A phenylalanine on a loop of the target sits at the centre of this site, ringed by the side chains of a nanobody. The target is a PLAT domain-containing protein from oysters (Ostreidae), possibly just one domain of it. Structures and binding outcomes here all come from computation, and none has been measured.

Target sequence: MAIFHIKVTTGKKFGGSTQANVYIVLYGEQGSSGRIQLRNMASDSRDDENFQLGQTDEFIIESKDIGNLQKINIGHDNMEAGVESADWFLEKVEVTCPHDNASWQFPCNDWLAMDKGDGRIDRDLYPQPF

Starting nanobody: QVQLVESGGSLVQPGGSLRLSCAASGRTSNIKEVGWFRQAPGKEREFVAAIRWISGITNYADSAKGRFTLSRDNTKNTVYLQMNSLKPDDTAVYYCAALAKYRDGGDIYDEIYWGQGTQVTVSS

Modelled complex:
Amino acid sequence: MAIFHIKVTTGKKFGGSTQANVYIVLYGEQGSSGRIQLRNMASDSRDDENFQLGQTDEFIIESKDIGNLQKINIGHDNMEAGVESADWFLEKVEVTCPHDNASWQFPCNDWLAMDKGDGRIDRDLYPQPF
Amino acid sequence: QVQLVESGGSLVQPGGSLRLSCAASGRTSNIKEVGWFRQAPGKEREFVAAIRWISGITNYADSAKGRFTLSRDNTKNTVYLQMNSLKPDDTAVYYCAALAKYRDGGDIYDEIYWGQGTQVTVSS
Repeated sequence: MAIFHIKVTTGKKFGGSTQANVYIVLYGEQGSSGRIQLRNMASDSRDDENFQLGQTDEFIIESKDIGNLQKINIGHDNMEAGVESADWFLEKVEVTCPHDNASWQFPCNDWLAMDKGDGRIDRDLYPQPF
Repeated sequence: QVQLVESGGSLVQPGGSLRLSCAASGRTSNIKEVGWFRQAPGKEREFVAAIRWISGITNYADSAKGRFTLSRDNTKNTVYLQMNSLKPDDTAVYYCAALAKYRDGGDIYDEIYWGQGTQVTVSS
């Protein structure tokens, strides 16, 4: 089993905060993590405080050993609550595996929204140099 | 359909405090989020703080955390930005912005409304 620390940064684009459920899949050399919802594990944190404009949120996920990451898929379910928007402007995702002393950066700088950008609510991202 | 009027911008000494107001009128029931942005001469407009209209959750740029407080008056459709421990780097025109969401023929779209801005000057 491997532990991954996931940092998700929502961009500073006004209107880019989301209240939708956010999901990630980690793809490694030896398989994938499966689809995992990014939720706070701490009992005093509220899920509705995540994915806000200019904010970096940190999550811890557990998966089988999948080797070095080759890509991720990140997205949301486009669920809306009242007039609040599900549209999300994602700056980047950063993944760390402390056991292996490995880190990856996945820039996005684009919308995950049905009515903006390319109209997709999920996206494959590939690691880039820091 | 949404009109924003900022007020409270002034000249203040370093270390001082200032309270900005943004009054929203018109179709305020469609507002999803209200934010403050600022623009110094020669720089791009940058995010300062935002509040989600329904939930009341606030978030702040790193430069504002610990010094600025955003709040909403539920009875007046007004948000306030309390700015403490002001520095010369805070000198800028401060803009209020509102994100509103509309339906038109089954389509959902967002509109962003901007106020005219209010000048904040922190003299060294």

Numbering runs sequentially along each chain, without an antibody scheme. At the start, the target's Phe14 meets the nanobody's Glu33, Phe37, Ala97, Leu99 and Ile112. Each round edits the nanobody that is best so far, which I call the reference.

The first round pairs Ile57Asn with Lys101Phe, and the predicted affinity trails that of the reference. Ile57 in CDR2 rests against the target's Asp48 and Glu49, while Lys101 in CDR3 grazes its Glu80 and Ser85. The variant cannot be placed reliably. Losing either a hydrophobic surface or a positive charge near acidic residues could be responsible.

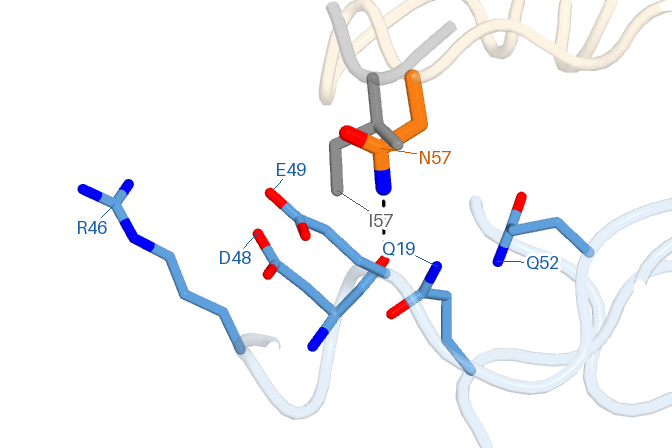
Ile57Asn near the target's Asp48 and Glu49, with the old side chain gray, the new one orange and target residues blue. These views use one predicted model apiece and draw its polar contacts as dashes; a bond that most other predictions lack is treated as absent in the text.

Engineered into the reference, Glu33Asp and Asp107Ile leave predicted binding about the same. The shorter acid in CDR1 still touches Phe14 but lies near the like charge of the target's Glu84. Position 107 makes no lasting contact either way. Lys101 gains a salt bridge to the target's Asp115, without net benefit, and the edits are dropped.

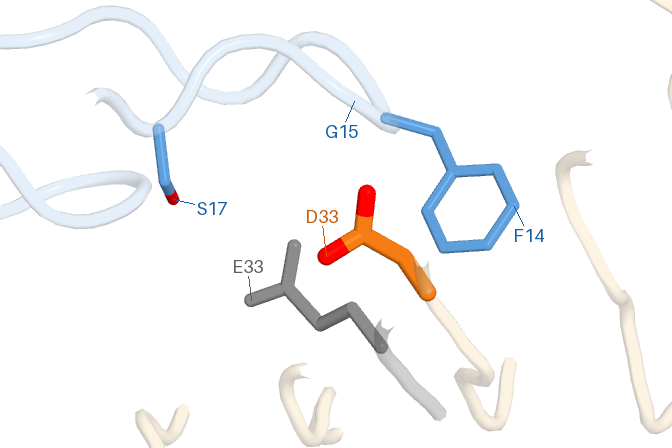
Glu33Asp with the target's Phe14, Gly15 and Ser17.

The short version for Asp110Asn: likely worse binding. Asp110 in CDR3 forms a salt bridge with the target's Lys116, while sitting close to its Asp87. The amide should relieve that repulsion, yet no dependable pose emerges. I infer that asparagine offers too little in exchange for the bridge.

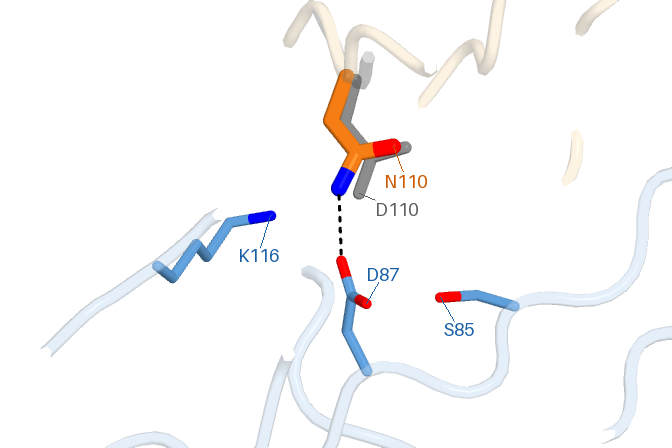
Asp110Asn with the target's Ser85, Asp87 and Lys116.

With Glu33Tyr and Lys101Asn, the computed affinity falls below the reference's. The variant has no trustworthy placement. A ring at 33 may crowd Phe14, or the charge at 101 may be missed, and the pair cannot tell us which.

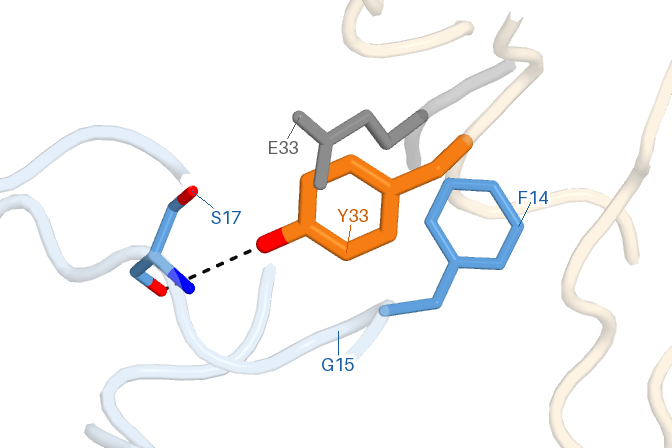
Glu33Tyr with the target's Phe14, Gly15 and Ser17.

Introducing Gly35Leu and Thr58Arg loosens predicted binding. Gly35 in CDR1 just brushes Phe14, and Thr58 in CDR2 has no regular partner. The new pose is uncertain, but I suspect leucine fills space that the target's ring needs.

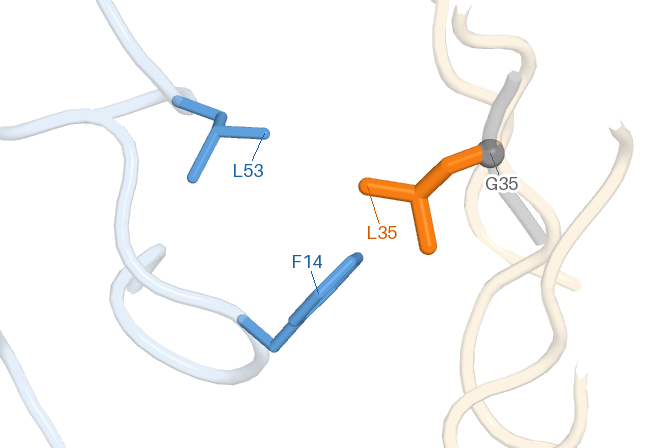
Gly35Leu with the target's Phe14 and Leu53.

For Glu33Met with Arg52Ile, the forecast is weaker binding. Glu33 borders Phe14, and Arg52 in CDR2 lies against the target's Gln19. Hydrophobic side chains cannot offer the same hydrogen bonding to this polar rim, which may be why no convincing complex forms.

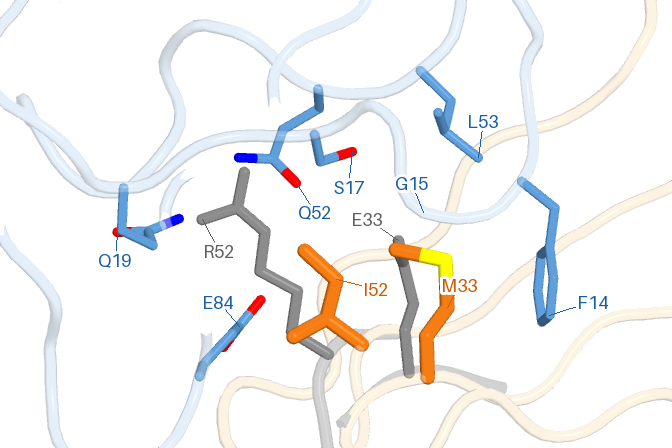
Arg52Ile and Glu33Met with target residues including Phe14, Gln19 and Glu84.

The affinity expected from Lys101Leu and Asp110Gly trails the reference's. Together they strip two charges from CDR3, including the partner of the target's Lys116, and leave no polar side chain in their place. Again the pose is unresolved, so the starting design remains the reference.

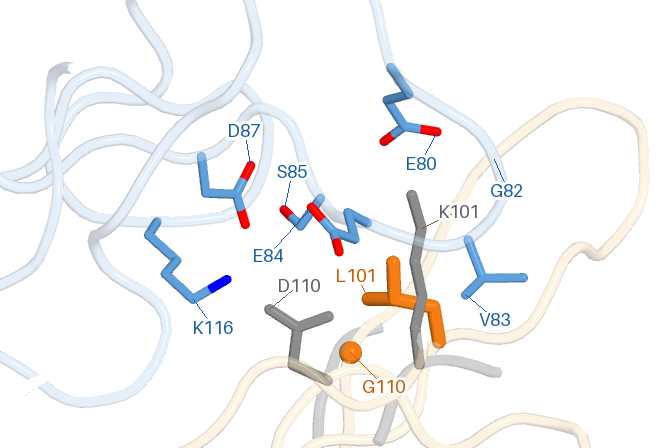
Lys101Leu and Asp110Gly with target residues including Glu80, Asp87 and Lys116.

Built into the reference, Leu99Tyr tightens predicted binding. Like leucine, the tyrosine in CDR3 covers the target's Phe14 and Gly15, and its broad ring plausibly fits them better. Elsewhere, Lys32 hydrogen-bonds to the backbone of the target's Val83, Arg52 reaches its Ser17, and Lys101 bridges to its Asp115. Tyr99 is carried forward.

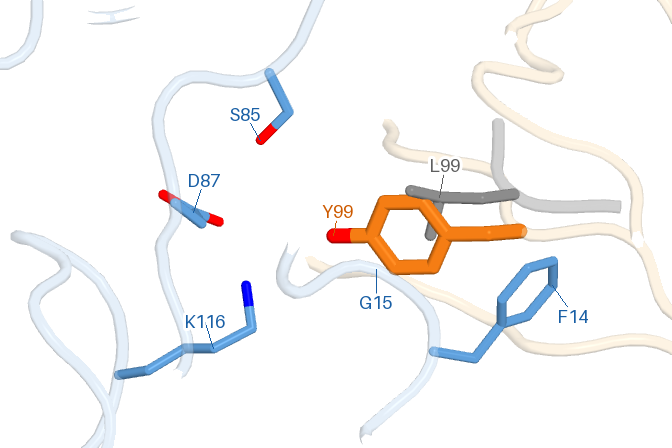
Leu99Tyr with target residues including Phe14, Gly15 and Asp87.

The short version for Ala97Gly with Ile112Glu: likely much better binding. Both CDR3 positions flank Phe14. Glycine nearly withdraws from the ring, while glutamate keeps the contact isoleucine made. Lys32 moves from the target's Val83 to the backbone of its Gly15 and Ser17, and Arg52 leaves Ser17. Extra room may let Phe14 seat better, though the contacts hardly explain so large a gain, and neither edit can claim it alone. Both join the reference.

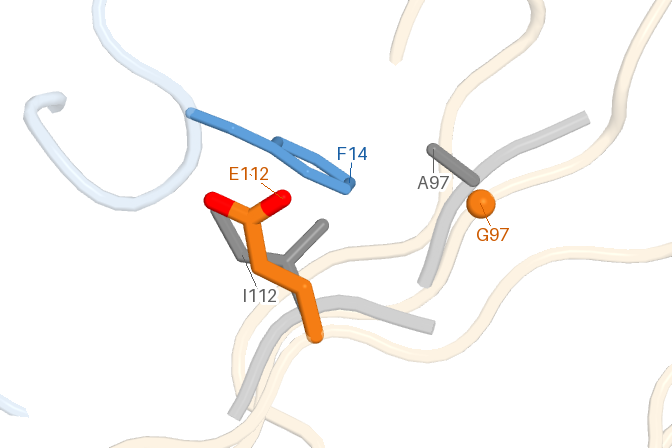
Ile112Glu and Ala97Gly with the target's Phe14.

With Glu33Asn and Tyr109His, the modelled affinity falls far short of the reference's. Glu33 by now hydrogen-bonds to the target's Ser17 as well as touching Phe14, whereas asparagine only skims these and Gly15. Lys32 loses its packing against Gly15, although Arg52 and Tyr99 gain hydrogen bonds to the target's Thr18 backbone and Lys116, respectively. Position 109 has no persistent contact before or after, so any effect from it is presumably indirect.

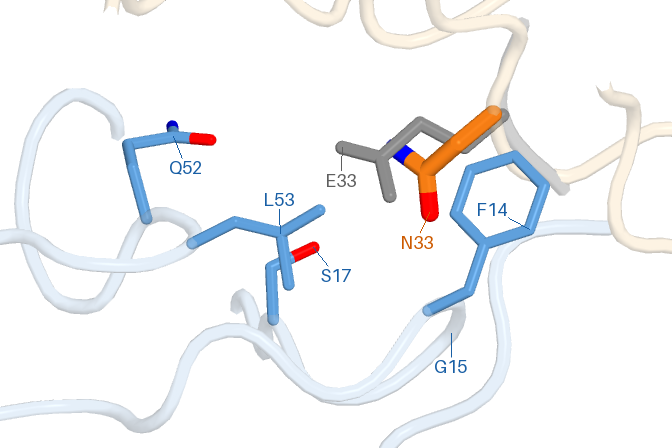
Glu33Asn with target residues including Phe14, Gly15 and Ser17.

Engineered into the reference, Glu33Asn, Ile108Leu and Asp110Ser strengthen predicted binding. Asn33 now sits against Phe14, so it is not harmful in every setting. Leu108 leans on the target's Asp115, as isoleucine did. Ser110 gives up the salt bridge but hydrogen-bonds to Asp115 and Lys116, without bringing a negative charge near Asp87 and Asp115. A small hydroxyl may manage what asparagine and glycine could not, though those were tried in an earlier background. Lys32 returns to the target's Val83, and Arg52 bonds to the backbone of its Ser17 and Ser85. All three edits are kept and share the credit.

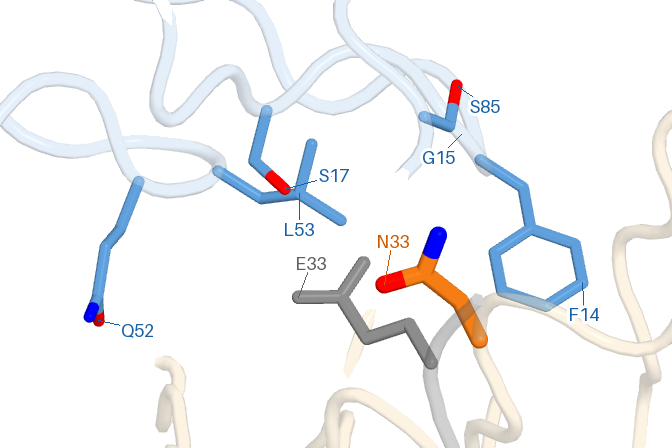
Glu33Asn with target residues including Phe14, Ser17 and Ser85.

For Asn59Asp with Gly97Phe, expect much weaker binding. Asn59 in CDR2 hydrogen-bonds to the target's Gln52 and the backbone of its Leu53, and aspartate lacks the amide's donor. Phenylalanine at 97 would put bulk right beside Phe14. Either might explain why the variant finds no credible pose.

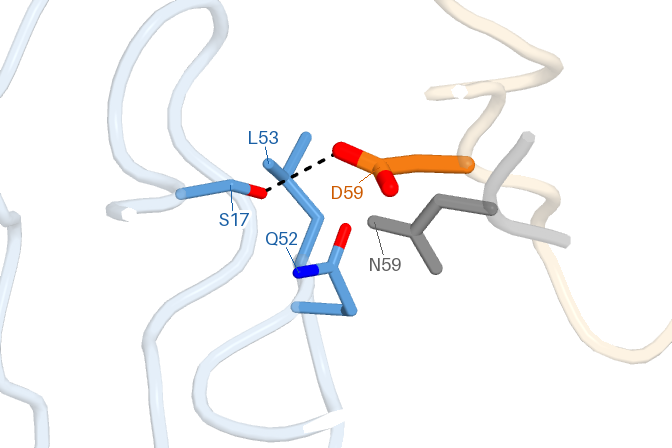
Asn59Asp with the target's Ser17, Gln52 and Leu53.

The predicted affinity conferred by Lys32Glu trails the reference's by a wide margin. Lysine in CDR1 bonds to the backbone of the target's Val83 and touches its Ser85. Glutamate instead lies against Glu84 and Ser85 and bonds to their backbone, while the nanobody's Ile54 and Arg103 gain interactions with Glu84 and Glu80, respectively. The new contacts do not explain the loss. More likely, the reversed charge suits this acidic patch poorly.

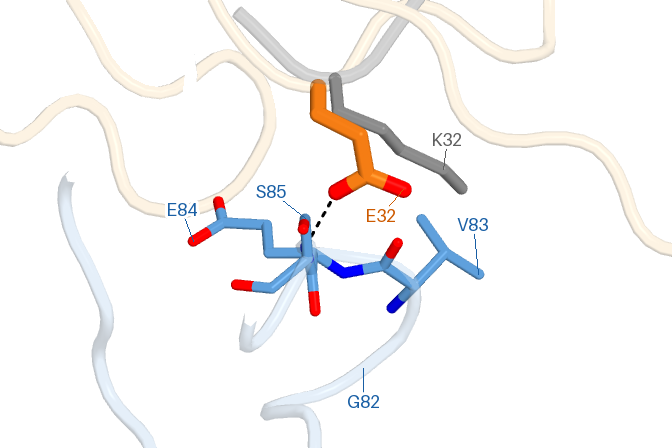
Lys32Glu with the target's Gly82, Val83, Glu84 and Ser85.

Placed in the reference, Tyr99Arg sharply loosens predicted binding. Tyr99 now spans the target's Phe14, Gly15 and Lys116 and hydrogen-bonds to its Asp87. Arginine yields no reliable pose, perhaps because it replaces a hydrophobic surface with a positive charge beside Lys116.

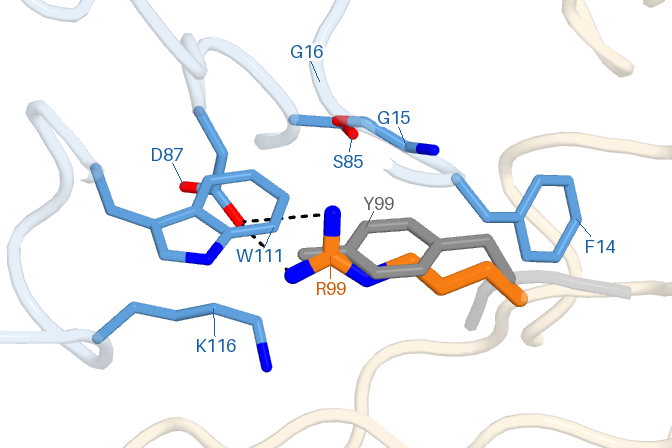
Tyr99Arg with target residues including Phe14, Asp87 and Lys116.

The short version for Gly35Lys with Tyr99Ser: likely far worse binding. Lysine adds bulk and charge where glycine left room for Phe14, and serine is too short to reproduce tyrosine's packing. With no secure pose, both explanations remain inferences.

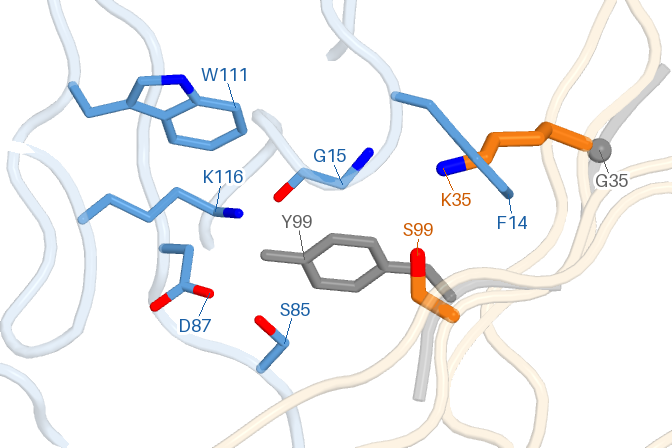
Tyr99Ser and Gly35Lys laid onto the earlier design's pose, with target residues including Phe14, Asp87 and Lys116.

The best design overall carries Glu33Asn, Ala97Gly, Leu99Tyr, Ile108Leu, Asp110Ser and Ile112Glu. It is predicted to bind far better than the start, with a confidently modelled interface.

Final nanobody: QVQLVESGGSLVQPGGSLRLSCAASGRTSNIKNVGWFRQAPGKEREFVAAIRWISGITNYADSAKGRFTLSRDNTKNTVYLQMNSLKPDDTAVYYCGAYAKYRDGGDLYSEEYWGQGTQVTVSS

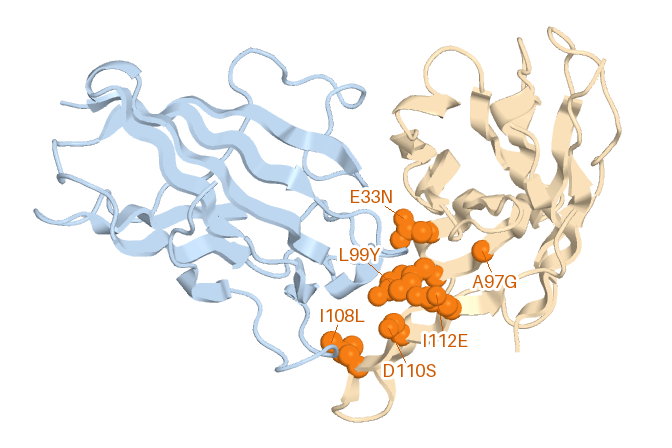
The final complex, with the target pale blue, the nanobody pale orange and side chains changed from the start as orange spheres.

The predictions favor a roomy pocket for the target's Phe14, lined by the nanobody's Asn33, Phe37, Tyr99, Glu112 and Trp114, with glycine at 35 and 97. Position 99 does best with tyrosine, which both packs against the target and reaches its Asp87.

Around that pocket, they favor positive and polar side chains: Lys32 at the target's Val83 backbone, Arg52 at its Ser17 and Glu84, Lys101 at its Asp87 and Asp115, and Ser110 at its Asp115 and Lys116. Asn59 holds the target's Gln52 and Leu53, while Phe47, Ile54 and Leu108 add packing.

The clearest things to avoid, each tested alone, are glutamate at 32, arginine at 99 and asparagine in place of Asp110. Bulk at 35 or 97, and replacing Arg52, Asn59 or Lys101, also look unfavorable, though that evidence comes only from paired edits.